# Mutating a minibinder against a RelE/ParE family toxin

The target is a RelE/ParE family toxin from a type II toxin-antitoxin system of Hyphomicrobiales.

Target sequence: MTKKTYFNPRWDGASIPKRHWHFHRQLLIRYRIVLGPGDFSEMLHDIRHGYAKLIEMRTKKMAIYSVRIYRFDERIYVLSDGRDVFTAWPPSKRLNEKRRALRLDADD

Starting binder, 72 residues: PTLIERGFQILQEIEARIDAYGDEINERGEELEDEGRKEEAEEAFEFLFRVVLRMFSVVMDLWDVLEKLEAQ

Predicted structure:
Amino acid sequence: MTKKTYFNPRWDGASIPKRHWHFHRQLLIRYRIVLGPGDFSEMLHDIRHGYAKLIEMRTKKMAIYSVRIYRFDERIYVLSDGRDVFTAWPPSKRLNEKRRALRLDADD
Amino acid sequence: PTLIERGFQILQEIEARIDAYGDEINERGEELEDEGRKEEAEEAFEFLFRVVLRMFSVVMDLWDVLEKLEAQ
């Protein structure tokens, strides 16, 4: 089995709150990743407890975070207010360079 | 395709168009940042996050309706 899922997801068996459906769809489209409930909870935990790396503030409350998805050994960008996640942010050279310049990815 | 399947196809097209609109606004905000116009960049990002995310919420509400109809 591959370390990444490359199928079209079905939300049929997961108890995914409707407010998070957009995030999951964007994560699949942009990163080809499907999170399970445990992966999602772990991600939120990391954001809420300061383990996710804040890359840049976009507004007074909204920021782009770099988050590690441990089961897939993947790093993604997400839009968050520090408590919840709203969308999976597209990867880019600019964000990658900003992350590296902050030295947070190299030390983790 | 069934009528419900066409409904899902329409929602996928709408979501993609909203996503492209969001990408355009984000790109504009980043251009403004690069030019040192930080207040204008923040206004663009606020519009993106207040308006475009709400558009996605509406689409997901419609998606929920179609999924419930398909299940029954």

The site is rich in positive charge. The target's helices present K18, W21, H22, R25, R30 and R94, while its strands and loops present R58, T59, M62, L79, F86 and W89. The binder meets this surface with two helices.

Every structure and effect described here is computed, and none comes from a binding experiment. All mutations are in the binder, and each mutant is compared with the running best, initially the starting design.

## E to Q at position 30 and M to Y at position 60

What happens when helix 1 loses a charge and helix 2 gains a ring? The pair is predicted to weaken binding. Beforehand, E30 forms salt bridges with target R58 and R94, and M60 rests against target W21, H22 and R25. The mutant cannot be placed reliably, so lost attraction and crowding both remain possible causes.

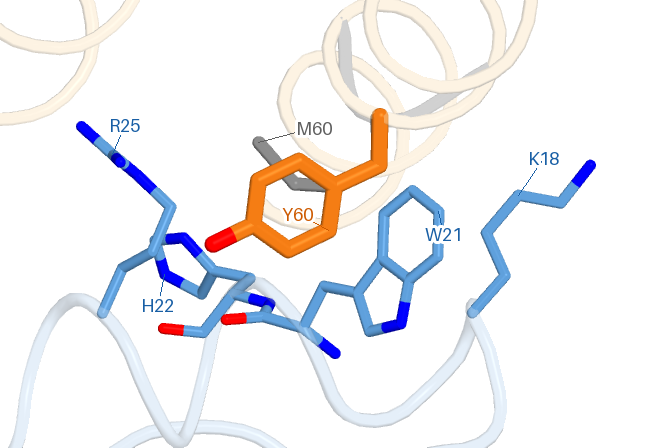
M to Y at position 60 is overlaid on the earlier pose, with the old side chain gray, the new one orange, and target K18, W21, H22 and R25 blue. Each close-up shows one of several predicted models, with close polar atoms joined by dashes; a bond that most other predictions lack is treated as absent in the text.

## F to M at position 49

How does a flexible side chain compare with a ring on helix 2? This mutation is expected to hurt. F49 nestles among target R58, T59, M62, L79 and W89. Methionine may cover that patch less well, though its own contacts are uncertain.

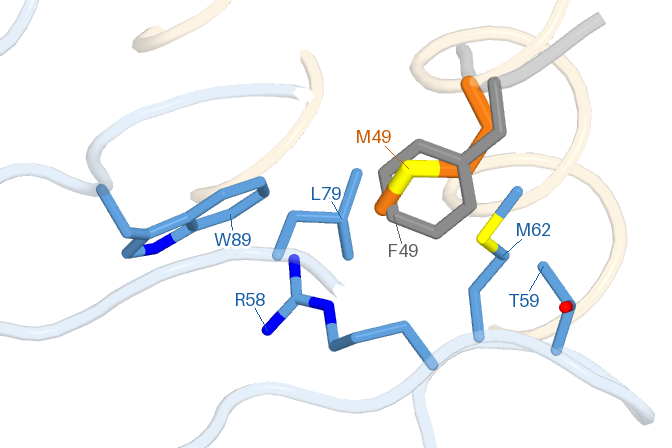
F to M at position 49 is shown with target R58, T59, M62, L79 and W89.

## D to P at position 19

What does proline do here in helix 1? It is predicted to destabilize the complex. D19 pairs with target R30, whereas proline has no charge and tends to disrupt helices. Either property could explain why no dependable binding arrangement emerges.

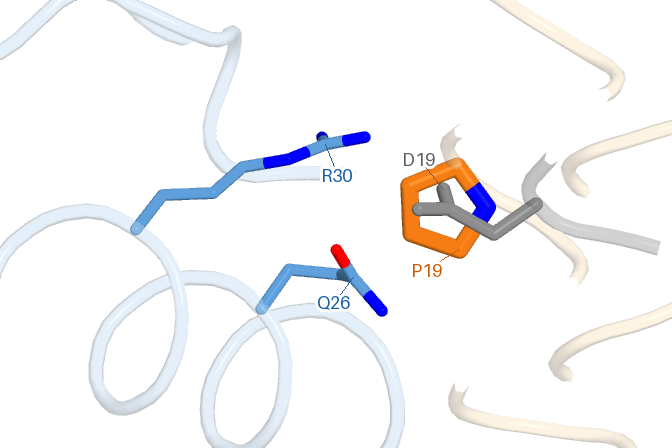
D to P at position 19 is overlaid on the earlier pose near target Q26 and R30.

## E to H at position 15

What follows when histidine replaces this helix 1 glutamate? The result is a predicted loss. E15 lies along target R25 and forms a salt bridge with it. The mutant's placement is unclear, but a mostly neutral histidine would presumably give up that charge pair.

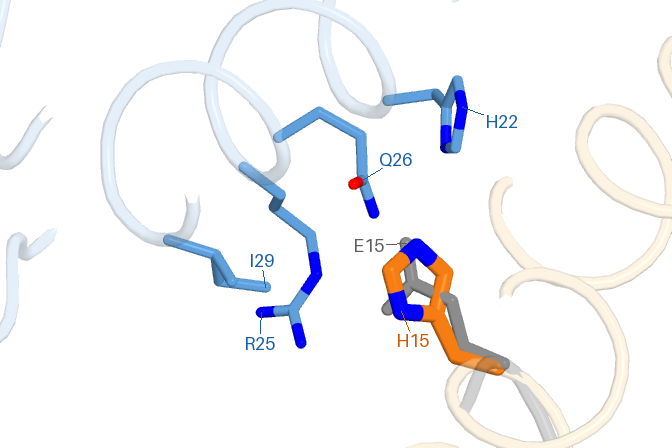
E to H at position 15 is overlaid on the earlier pose beside target H22, R25, Q26 and I29.

## D to W at position 64

How does the binder fare with tryptophan at this helix 2 position? Binding is predicted to weaken. D64 touches target W21 and forms a salt bridge with target K18. Tryptophan removes the charge and adds bulk, and without a trustworthy pose the two effects cannot be separated.

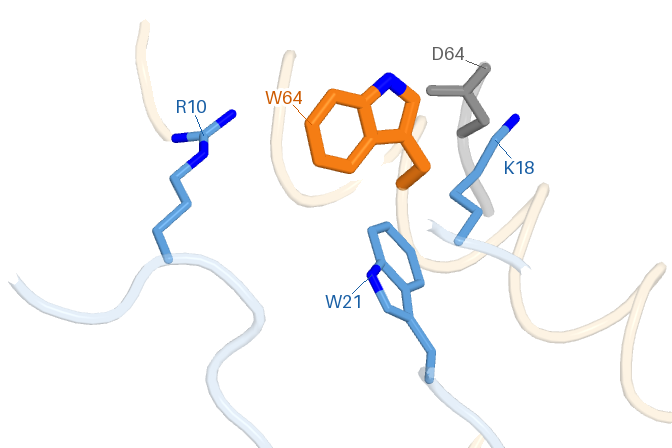
D to W at position 64 appears with target R10, K18 and W21.

## N to Y at position 26

What comes of exchanging a small amide on helix 1 for tyrosine? The exchange is expected to hurt. N26 hydrogen bonds to target R58 and sits against target W89. A large ring may be unable to do both, although where this mutant docks is unresolved.

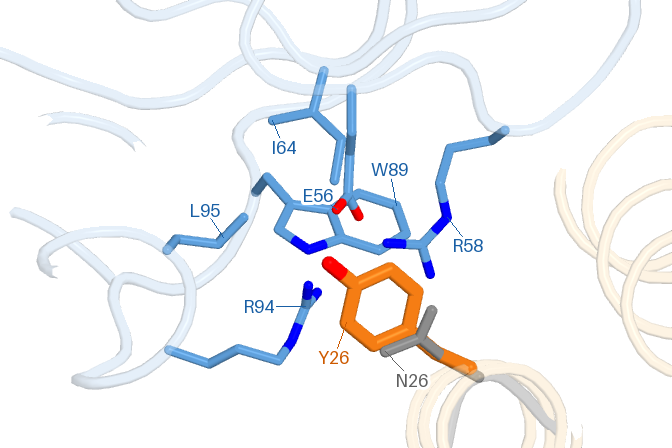
N to Y at position 26 is overlaid on the earlier pose near target E56, R58, W89 and R94.

## N to H at position 26 and D to A at position 64

What if these positions take histidine and alanine? Together they bring a predicted loss. N26's hydrogen bond to target R58 is put at risk, and alanine cannot reproduce D64's salt bridge with target K18. The modelled complex is too uncertain to show which matters more.

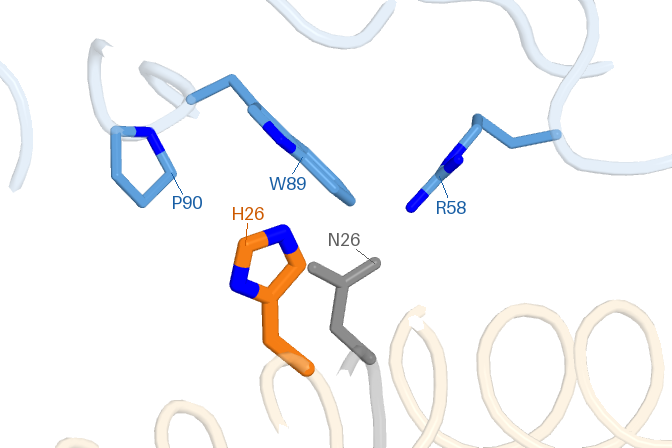
N to H at position 26 is shown with target R58, W89 and P90.

## D to S at position 19 and F to V at position 56

What is the effect of a smaller side chain on each helix? The combination is predicted to destabilize the complex. Serine lacks the charge that D19 offers target R30, and valine lacks the ring that F56 lays against target H22. Either could be responsible, and the mutant has no clear pose.

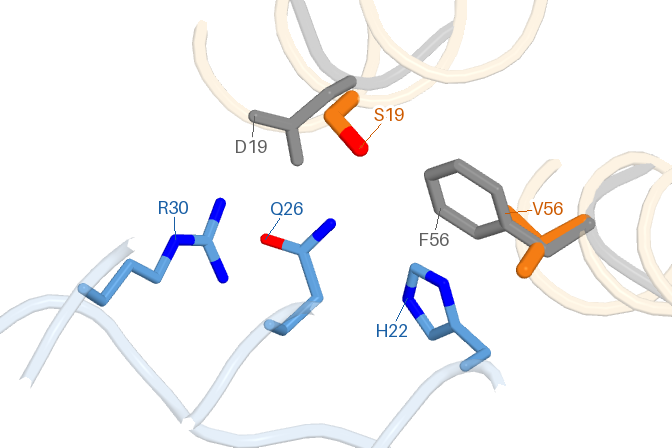
D to S at position 19 and F to V at position 56 are overlaid on the earlier pose with target H22, Q26 and R30.

## E to R at position 46 and D to N at position 61

How does a more positive helix 2 perform? These mutations are predicted to weaken binding. E46 contacts target T59, and D61 pairs with target K18. The new contacts cannot be assigned, but the charge shift plausibly suits this basic site poorly. The starting design remains the running best.

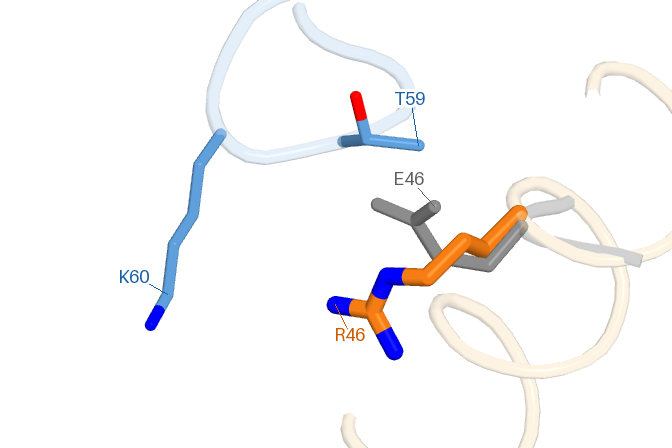
E to R at position 46 is overlaid on the earlier pose beside target T59 and K60.

## E to Q at position 67

What happens when an acid near the end of helix 2 becomes an amide? This is a predicted gain, and the mutant becomes the running best. E67 has no steady partner, while Q67 just grazes target N8, R10 and W21. Such faint contacts do not by themselves explain the improvement.

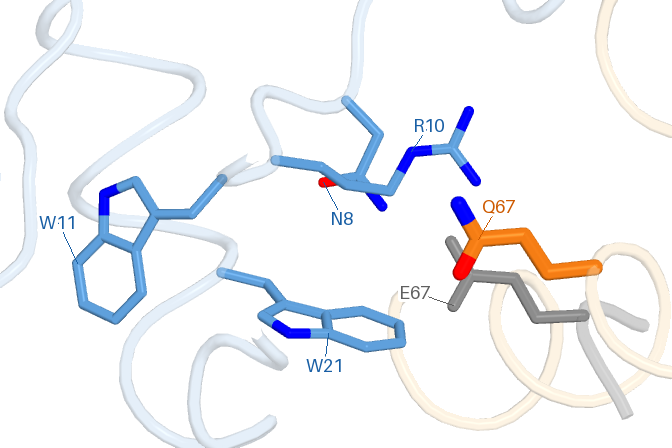
E to Q at position 67 appears with target N8, R10, W11 and W21.

## E to D at position 15

What does shortening this helix 1 acid do? It is expected to hurt, so E15 stays. D15 keeps both the packing and the salt bridge with target R25, but binder L53 loses contact with target F86. The shorter reach may shift how the binder sits. Together with the histidine result, this suggests that both length and charge matter.

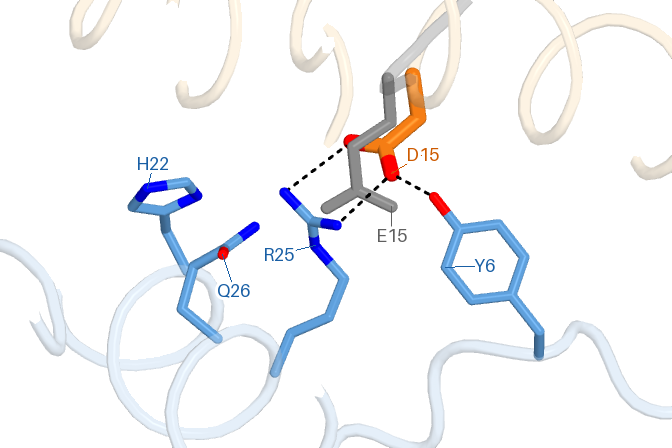
E to D at position 15 is shown with target Y6, H22, R25 and Q26.

## L to Y at position 48 and W to F at position 63

What results from enlarging one helix 2 side chain and shrinking another? The pair is predicted to strengthen binding greatly, and both mutations are carried forward. L48 only brushes target W89, whereas Y48 lies against both L79 and W89. W63 contacts target Y6 and R25 in the preceding design, and F63 retains only R25.

Elsewhere, binder D23 gains a salt bridge with target R30, binder E30 settles against target R94, and binder F49 leaves target W89. Tyrosine's broad ring seems to take over that hydrophobic patch, but neither mutation is tested alone, so neither can claim the credit.

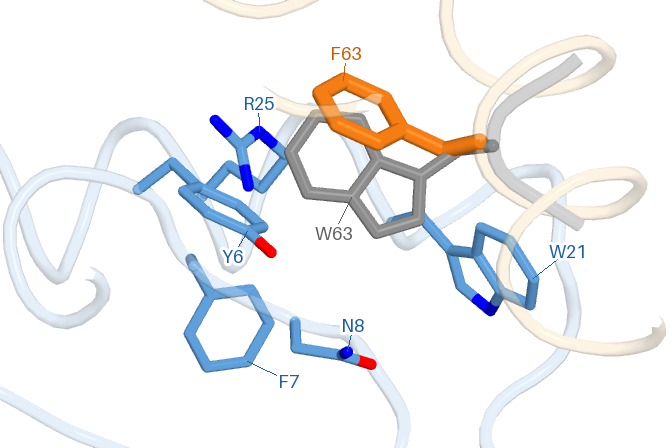
W to F at position 63 appears with target Y6, F7, N8, W21 and R25.

## M to N at position 60

How does a short polar side chain do at this helix 2 position? It brings a large predicted loss and is not kept. M60 spans target W21, H22 and R25, and the mutant finds no reliable fit. In this background, asparagine may surrender that packing without securing anything in return.

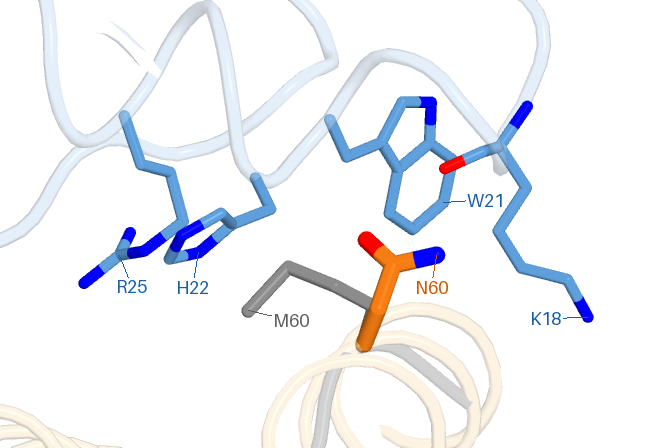
M to N at position 60 is overlaid on the earlier pose with target K18, W21, H22 and R25.

## F to E at position 49

What if this helix 2 ring becomes an acid? The mutation is expected to help, and it joins the running best. By now F49 rests only on target M62. E49 keeps that contact and adds a hydrogen bond to target T59. Binder E33 also gains a salt bridge with target R94, though it approaches the target's like-charged E56.

With Y48 covering target L79 and W89, the ring at position 49 is probably more dispensable than when methionine replaces it in the starting design.

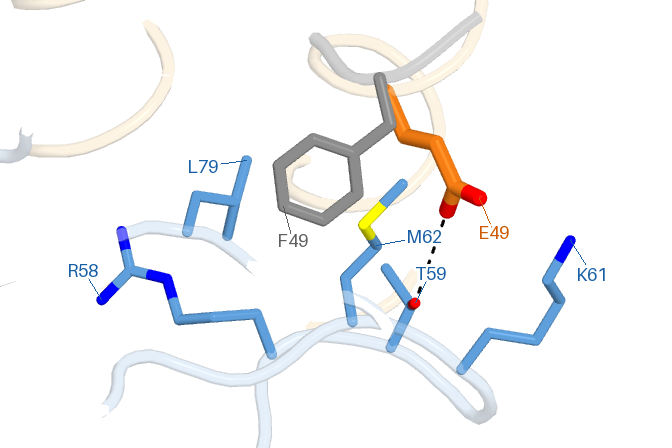
F to E at position 49 is shown with target R58, T59, K61, M62 and L79.

## M to N at position 60, alongside E49

How does asparagine fare in the current running best? Here it is predicted to stabilize the complex, and it is kept. Like methionine, N60 contacts target W21 and H22. It also hydrogen bonds to target R25 and to the backbone of target K18 and H22. Elsewhere, binder D19 gains a hydrogen bond to target Q26, while binder L53 and Q67 settle against target L79 and W21, respectively.

The two N60 mutants differ only at position 49, so the outcome depends on that residue. E49 may seat the helix where the short amide can reach its partners.

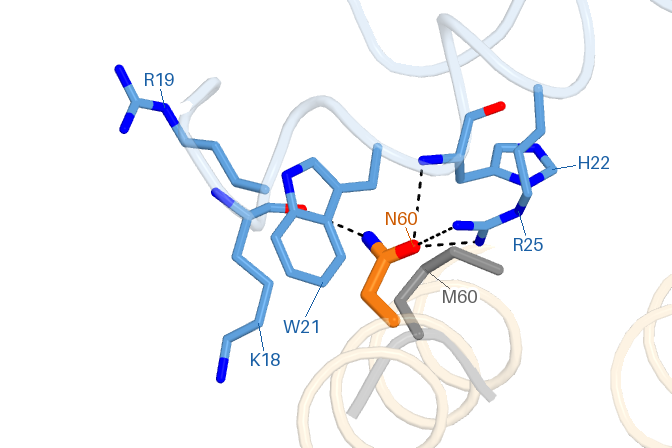
M to N at position 60 appears with target K18, R19, W21, H22 and R25.

## N to L at position 60

What does a nonpolar side chain of similar size do here? Leucine is predicted to weaken binding sharply, so N60 stays. L60 still touches target W21 and H22 but makes none of asparagine's hydrogen bonds. Binder E15 and D19 lose their hydrogen bonds to target H22 and Q26, respectively, and binder L53 leaves target L79. A new salt bridge between binder D34 and target R94 does not compensate. In this background, the amide's polarity appears to matter beyond its size.

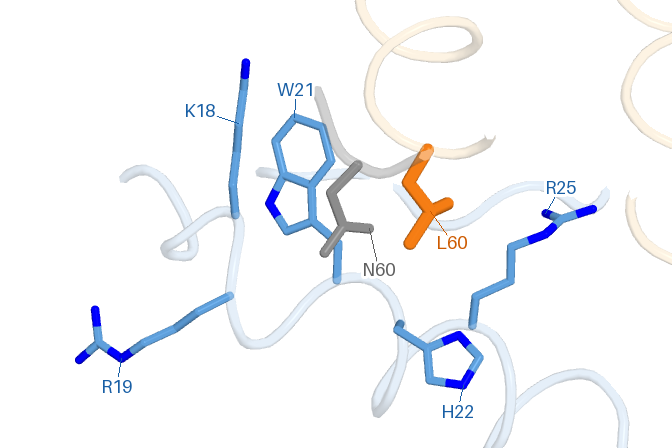
N to L at position 60 is shown with target K18, R19, W21, H22 and R25.

## What this target wants from a binder

The best design overall carries Y48, E49, N60, F63 and Q67. It is a large predicted gain over the start, and its interface is modelled with confidence.

Final sequence: PTLIERGFQILQEIEARIDAYGDEINERGEELEDEGRKEEAEEAFEFYERVVLRMFSVVNDLFDVLQKLEAQ

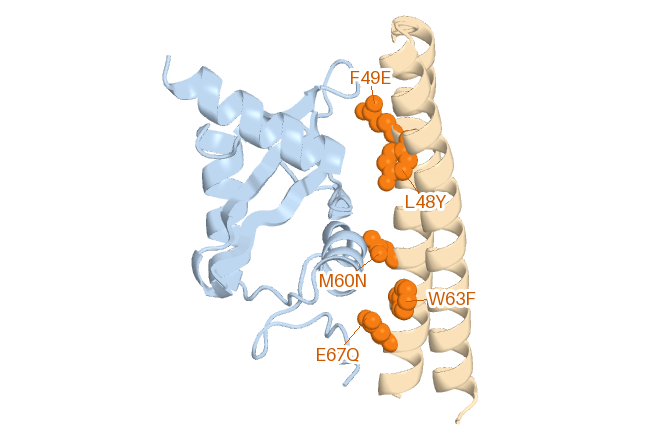
The whole final complex is shown with the target pale blue, the binder pale orange, and the side chains that differ from the start as orange spheres.

On helix 1, the predictions favor acids facing the target's arginines: E15 at R25, D19 and D23 at R30, E30 at R58 and R94, and E33 at R94. They also favor the small amide of binder N26 beside target R58 and W89.

On helix 2, they favor a mix of packing and polar contacts. Binder Y48 and L53 cover the target's L79, F86 and W89 patch, F56 meets target H22, and F63 meets target W21 and R25. The binder's acids D61 and D64 pair with target K18, and its neutral Q67 rests on target P9 and W21. Binder E49 hydrogen bonds to target T59, and N60 is favored only once E49 is present.

The predictions argue against proline at position 19, histidine or a shorter acid at 15, bulky rings at 26 or 64, and leucine in place of N60. They also caution against judging a mutation apart from its background, since the same side chain can be a predicted loss in one design and a predicted gain in another.